Student: The target is a bacterial cold-shock protein: MAKGTIKKLVGDRGFGFIQQEDGTDLFFHRSQVMGTDFDSLNEGQAVSYEKARDPRRNKENAEKVTPA
The starting minibinder is: SDEQVEEVIKDLKEAIKKAKKRFARPSEDEAEVIEDLKAAREFAKEALEKGSATLLDYASSVINFVMNLLDELGEEKLLEIVTNVYNKAARALQ

In silico complex, binder last:
């Protein structure tokens, strides 16, 4: 599990972006939120997550996003 | 370049139009395809306005998620269209 900070939440559309420890941002969808509702998350909140790579593209996303 | 980002914005508009035509009475997942493409287009527009590679990267991440939705839905033609947009966004980020 990696640790990061929610940098942006996209309103009612159900996704957001986590700022990783290396300063880059990682997309997550609400279907990957565990242990709480997506709507309970706030920008600036600490979260734990797993990095996943889409094998068809050079793009990583966050999975299993939980409150820190 | 701005020209590359403008092309991404245009192609996202066309992808949205085609998805709306394809999914006239959308299921929940089909409706999400349309809404997420709209969100990606708004990120790309903001990226152009602000000159922001970060916002364009956000657009590409949303487009990639839509590709996964389309793959699960078995929508091969829309997947090809959206994949082409993703590749243009990736090139614009280089």
């Amino acid at each position: 599990m990696a640790k990061g900070t929610i940098k942006k939440l996209v309103g009612d559309r159900g996704f957001g972006f986590i700022q990783q420890e290396d300063g880059t941002d990682l997309f997550f969808h609400r279907s990957q939120v565990m242990g709480t509702d997506f709507d309970s998350l706030n920008e600036g909140q600490a979260v734990s997550y797993e990095k996943a790579r889409d094998p068809r593209r050079n793009k990583e996303n966050a999975e299993k996003v939980t409150p820190a | 370049s701005d020209e590359q980002v403008e092309e991404v914005i245009k192609d996202l508009k066309e992808a949205i139009k085609k998805a709306k035509k394809r999914f006239a009475r959308p299921s929940e997942d089909e409706a999400e395809v349309i809404e997420d493409l709209k969100a990606a287009r708004e990120f790309a527009k903001e990226a152009l306005e602000k000159g922001s590679a970060t916002l364009l990267d956000y657009a590409s991440s949303v487009i990639n998620f839509v590709m996964n939705l389309l793959d699960e839905l078995g929508e091969e033609k829309l997947l090809e269209i959206v994949t082409n947009v993703y590749n243009k966004a990736a090139r614009a980020l280089q």
Every structure here is predicted, and every verdict on binding comes from scoring those models rather than from measurement.

What does S61T, in the binder's third helix, do?

Tutor: It is predicted to bind far more weakly. Ser61 rests against target Phe27 and hydrogen bonds to target Lys59. Threonine touches both, plus target Phe17, but loses the hydrogen bond. Its extra methyl group may crowd a tight spot.

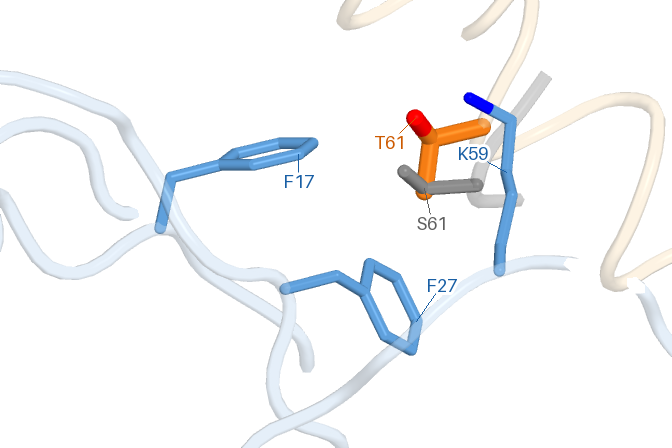
S61T is shown with the old side chain gray, the new one orange, and target Phe17, Phe27 and Lys59 blue. In every panel, a dashed line is a polar contact in that particular model; some don't hold up in repeat predictions, and the text doesn't count them.

Student: What about F43Y in the second helix, together with D57E in the third?

Tutor: That variant is inferior by the score. Phe43 lies against the target's Lys8, Val10, Phe15 and Phe17, and tyrosine loses the Val10 contact. Glu57 keeps the salt bridge that Asp57 makes to target Lys59. A hydroxyl may suit the greasy patch poorly, but either replacement could be responsible.

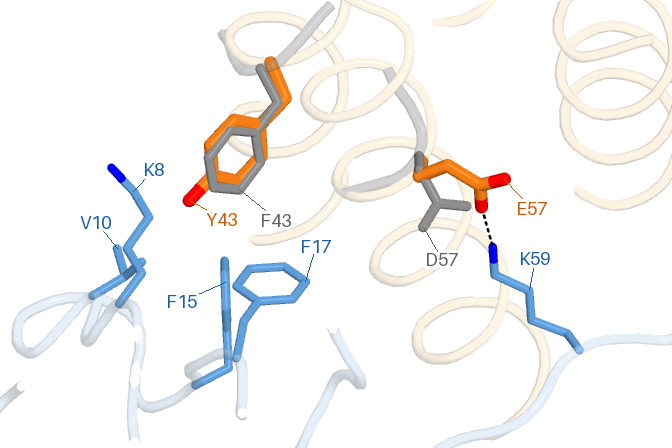
F43Y and D57E appear with target Lys8, Val10, Phe15, Phe17 and Lys59.

Student: How does Y58R with R91K fare?

Tutor: Predicted binding is worse. Tyr58, in the third helix, contacts target Lys8 and Phe17 and hydrogen bonds to target Asp25. Arginine keeps those neighbours and forms a salt bridge with Asp25, which perhaps cannot make up for the missing ring. Position 91, in the fourth helix, makes no lasting target contact either way.

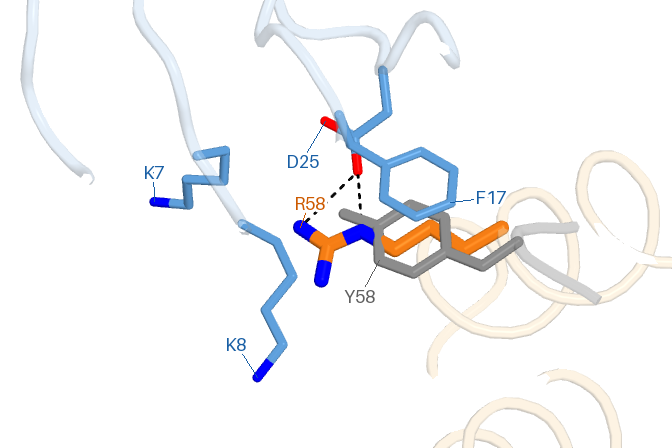
Y58R is drawn beside target Lys7, Lys8, Phe17 and Asp25.

Student: And F43W on its own?

Tutor: It is predicted to bind more weakly. Tryptophan reaches the same target residues as phenylalanine, and binder Ser61 gains a contact with target Phe17, so the contacts do not explain the decline. The larger ring may fit less comfortably.

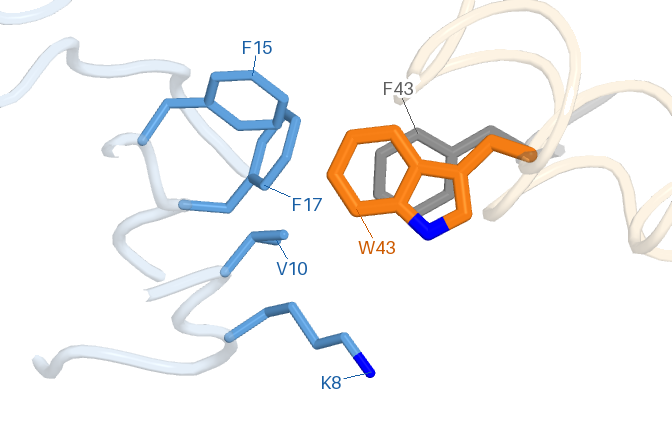
F43W sits among target Lys8, Val10, Phe15 and Phe17.

Student: What happens with F43K?

Tutor: This variant is far inferior by the score, and the binder can no longer be placed reliably on the target. Putting a charge where Phe43 covers nonpolar side chains, close to the target's positive Lys8, is probably costly.

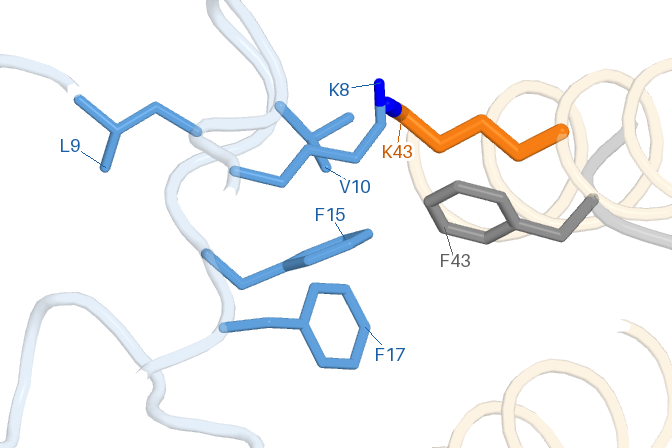
F43K is overlaid on the earlier design's pose, near target Lys8, Val10, Phe15 and Phe17.

Student: What does Y58W do?

Tutor: It is predicted to bind more tightly, and it takes over from the starting sequence as the working design. Tryptophan keeps tyrosine's contacts, including the hydrogen bond to target Asp25, and also reaches target Lys7. The indole offers a broader surface while still donating a hydrogen bond, which plausibly outweighs binder Phe43 losing touch with target Lys8 and Val10.

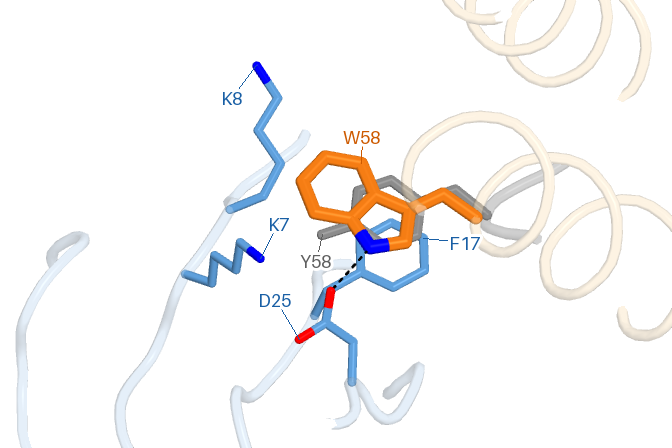
Y58W is shown with target Lys7, Lys8, Phe17 and Asp25.

Student: How about D36E and F43D, both in the second helix?

Tutor: The pair is predicted to bind far worse, with no dependable bound arrangement. In the working design, Asp36 forms a salt bridge with target Arg13, and Phe43 meets target Phe15 and Phe17. A charge against those rings is the likelier problem, given F43K, though D36E may contribute.

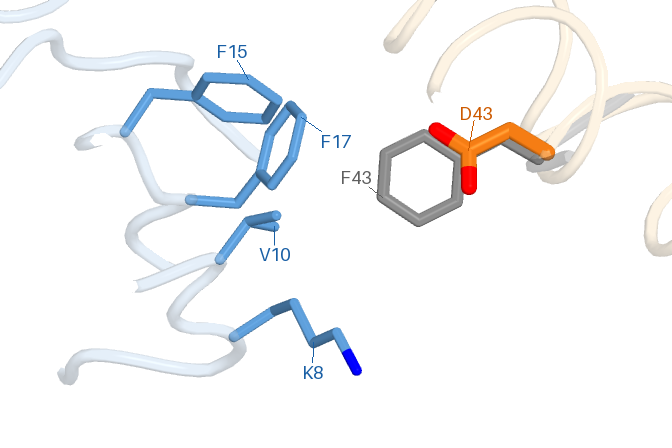
F43D is overlaid on the earlier design's pose, beside target Lys8, Val10, Phe15 and Phe17.

Student: What comes of A39T with L69R?

Tutor: This variant is superior by the score, so both replacements join the working design. In the second helix, Ala39 only grazes target Arg13 and Phe15, whereas threonine settles against Phe15. In the third, Leu69 has no steady partner, while arginine brushes target His29. Binder Glu32 also trades its hydrogen bond to His29 for a salt bridge with Arg13. Fuller packing may help, but neither replacement can be credited alone.

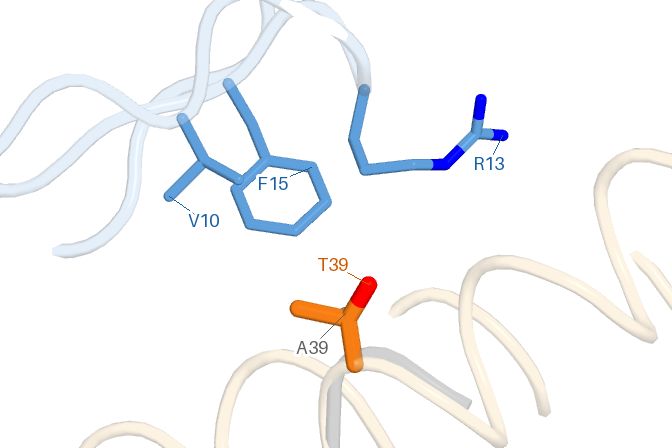
A39T appears beside target Val10, Arg13 and Phe15.

Student: And F43M?

Tutor: Predicted binding is about the same, and Phe43 stays. Methionine keeps the contact with target Phe17, although binder Thr39 loses its contact with target Phe15. A flexible nonpolar chain seems able to stand in for the ring.

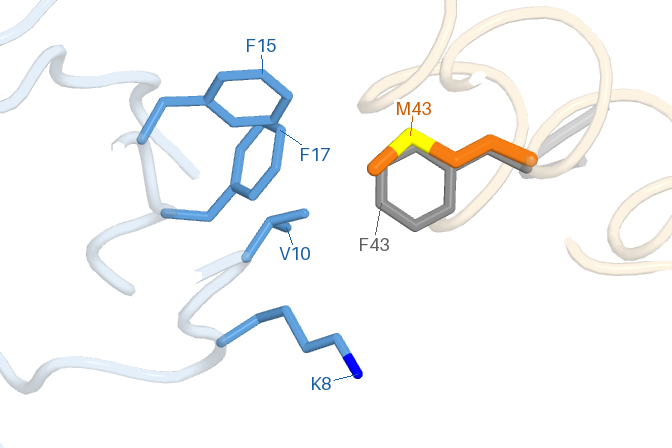
F43M is drawn with target Lys8, Val10, Phe15 and Phe17.

Student: How does W58L compare?

Tutor: It is predicted to bind far more weakly, and its placement on the target is uncertain. Leucine is hydrophobic, but its side chain cannot hydrogen bond to target Asp25 and is probably too small to span target Lys7, Lys8 and Phe17 as tryptophan does.

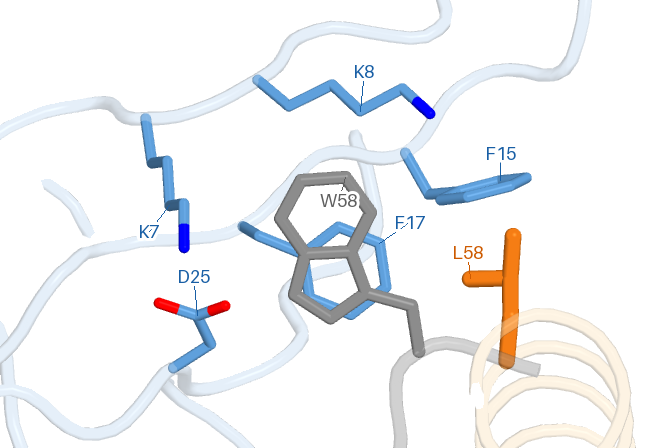
W58L sits near target Lys7, Lys8, Phe17 and Asp25.

Student: What about V62W in the third helix with L79Y in the fourth?

Tutor: By the score it is far inferior, and no reliable complex emerges. Val62 normally sits against target Phe15, while Leu79 just skims target Arg57. Tryptophan may be too bulky for valine's space, though the two effects cannot be separated.

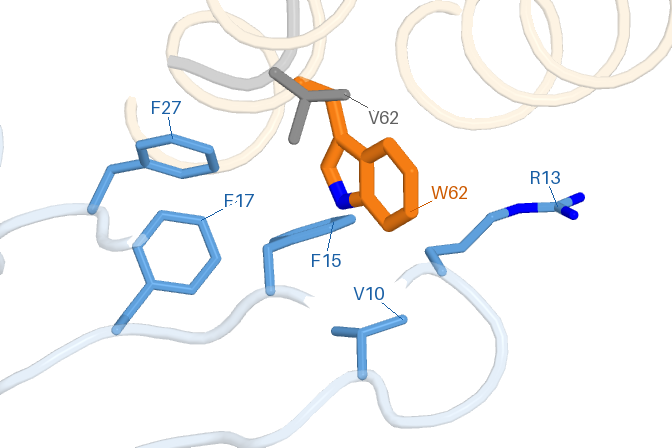
V62W is shown among target Val10, Arg13, Phe15, Phe17 and Phe27.

Student: What does N68H, in the third helix, do?

Tutor: The score is essentially unchanged, and Asn68 is kept. Asparagine hydrogen bonds to target Asp54 and Arg57, whereas histidine only grazes Asp54. The salt bridge from binder Glu32 to target Arg13 goes too. The contacts do not explain why these losses cost so little.

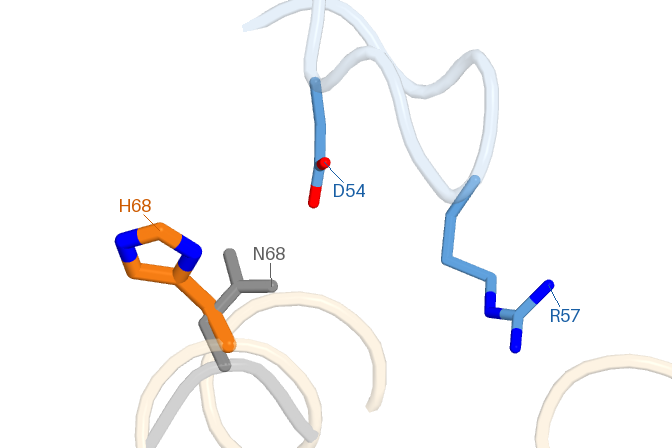
N68H appears with target Asp54 and Arg57.

Student: And F43I combined with F65Q?

Tutor: Together they are predicted to bind far worse. Ile43 has no stable contact with the target. Phe65, in the third helix, lies against target Phe27 and His29, and glutamine retains only Phe27. The binder also loses Glu32's bridge to target Arg13 and Thr39's contact with target Phe15. Thinner coverage of the target's rings is a plausible cause, with each replacement's share unknown.

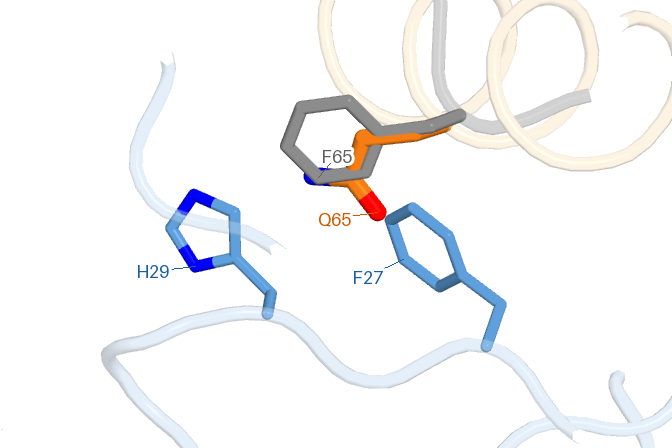
F65Q is drawn beside target Phe27 and His29.

Student: How does F65T with D71E fare?

Tutor: The prediction is weaker binding. Thr65 scarcely reaches target Phe27 and loses target His29, while Glu71, further along the helix, preserves Asp71's salt bridge to target Arg56. The same contacts of binder Glu32 and Thr39 disappear again. Losing the ring seems the likelier cause, though it is not tested alone.

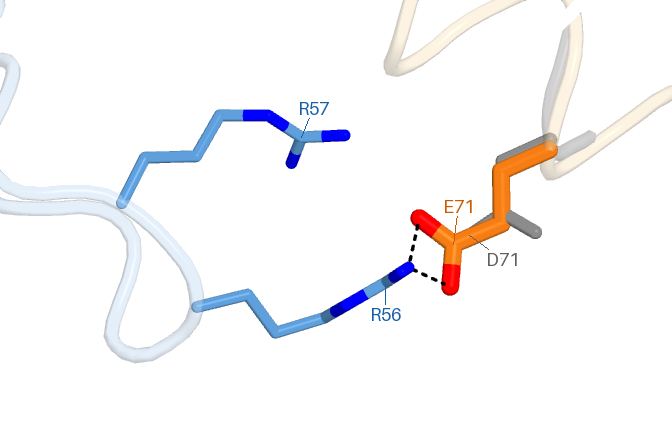
D71E is shown with target Arg56 and Arg57.

Student: What happens with T54N and W58S, both in the third helix?

Tutor: That variant is predicted to bind much more weakly. Ser58 touches only target Phe17, giving up the target's Lys7, Lys8 and Asp25. Binder position 54 makes only glancing contacts before and after. Binder Phe43 regains target Lys8, while Glu32 loses its salt bridge. As with W58L, the missing indole probably matters most.

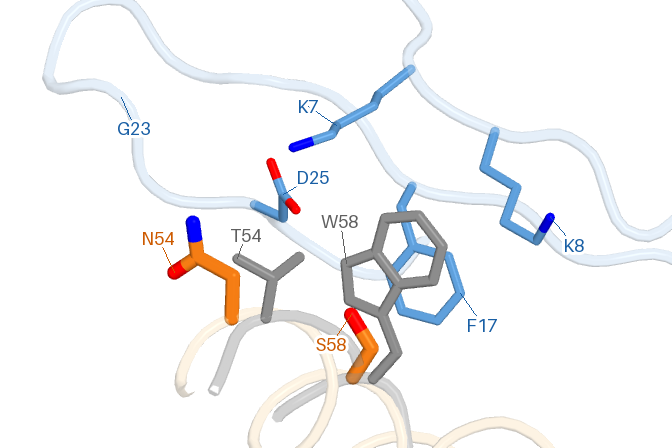
W58S and T54N appear with target Lys7, Lys8, Phe17, Gly23 and Asp25.

Student: What about M67A, in the same helix?

Tutor: It is predicted to bind better and becomes the working design. Alanine still contacts target Arg57, as methionine does. Binder Asn64 recovers a hydrogen bond to target Asp54, while binder Glu32 loses its bridge to target Arg13. The smaller side chain may give nearby polar groups room to settle.

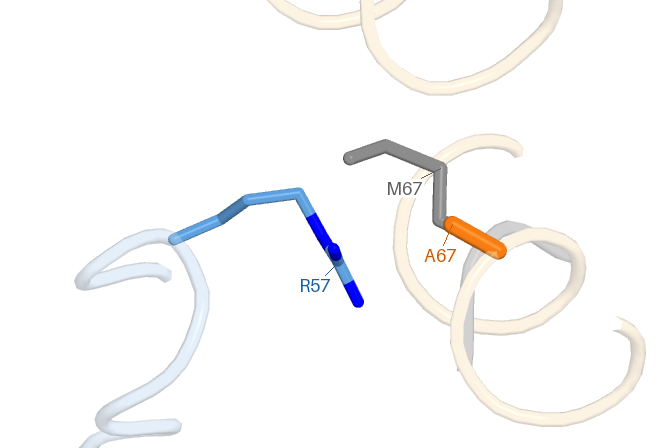
M67A is drawn next to target Arg57.

Student: And D71Q?

Tutor: It scores about level, so Asp71 stays. Glutamine swaps the salt bridge with target Arg56 for a hydrogen bond and close contact with that residue, suggesting that a neutral polar partner is enough.

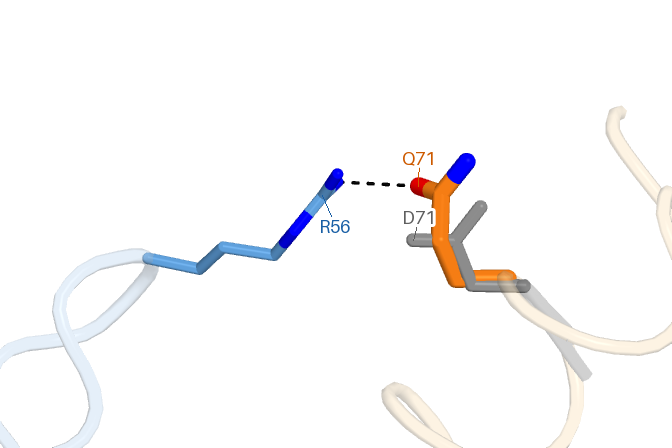
D71Q is shown beside target Arg56.

Student: Which design is best overall?

Tutor: The one carrying A39T, Y58W, M67A and L69R, which is predicted to bind far more tightly than the start and has a confidently modelled interface. Its sequence is: SDEQVEEVIKDLKEAIKKAKKRFARPSEDEAEVIEDLKTAREFAKEALEKGSATLLDWASSVINFVANRLDELGEEKLLEIVTNVYNKAARALQ

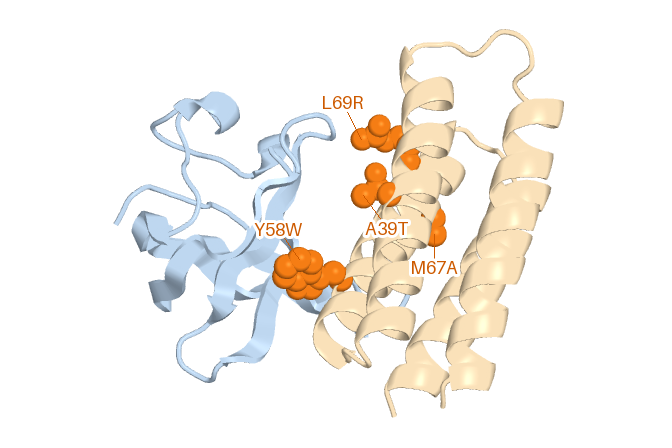
The final complex shows the target in pale blue and the binder in pale orange, with side chains that differ from the start as orange spheres.

Student: So what does this target want from a binder?

Tutor: The predictions favor nonpolar cover for the target's Phe15, Phe17 and Phe27, supplied by the binder's second and third helices. Binder position 58 does best with tryptophan, a broad ring that also hydrogen bonds to target Asp25. Position 43 suits phenylalanine or methionine. Variants with paired replacements suggest keeping an aromatic at 65, compact valine at 62, and Thr39 together with Arg69. Small side chains are favored at 61 and 67, namely serine and alanine.

Around that core, binder Asp36 pairs with target Arg13, Asp57 and Ser60 with target Lys59, Asn64 and Asn68 with target Asp54 and Arg57, and Asp71 with target Arg56. This polar rim looks forgiving at 68 and 71. The predictions argue against a charge or a larger ring at 43, a smaller residue at 58, threonine at 61 and, less certainly, bulk at 62 or loss of the ring at 65.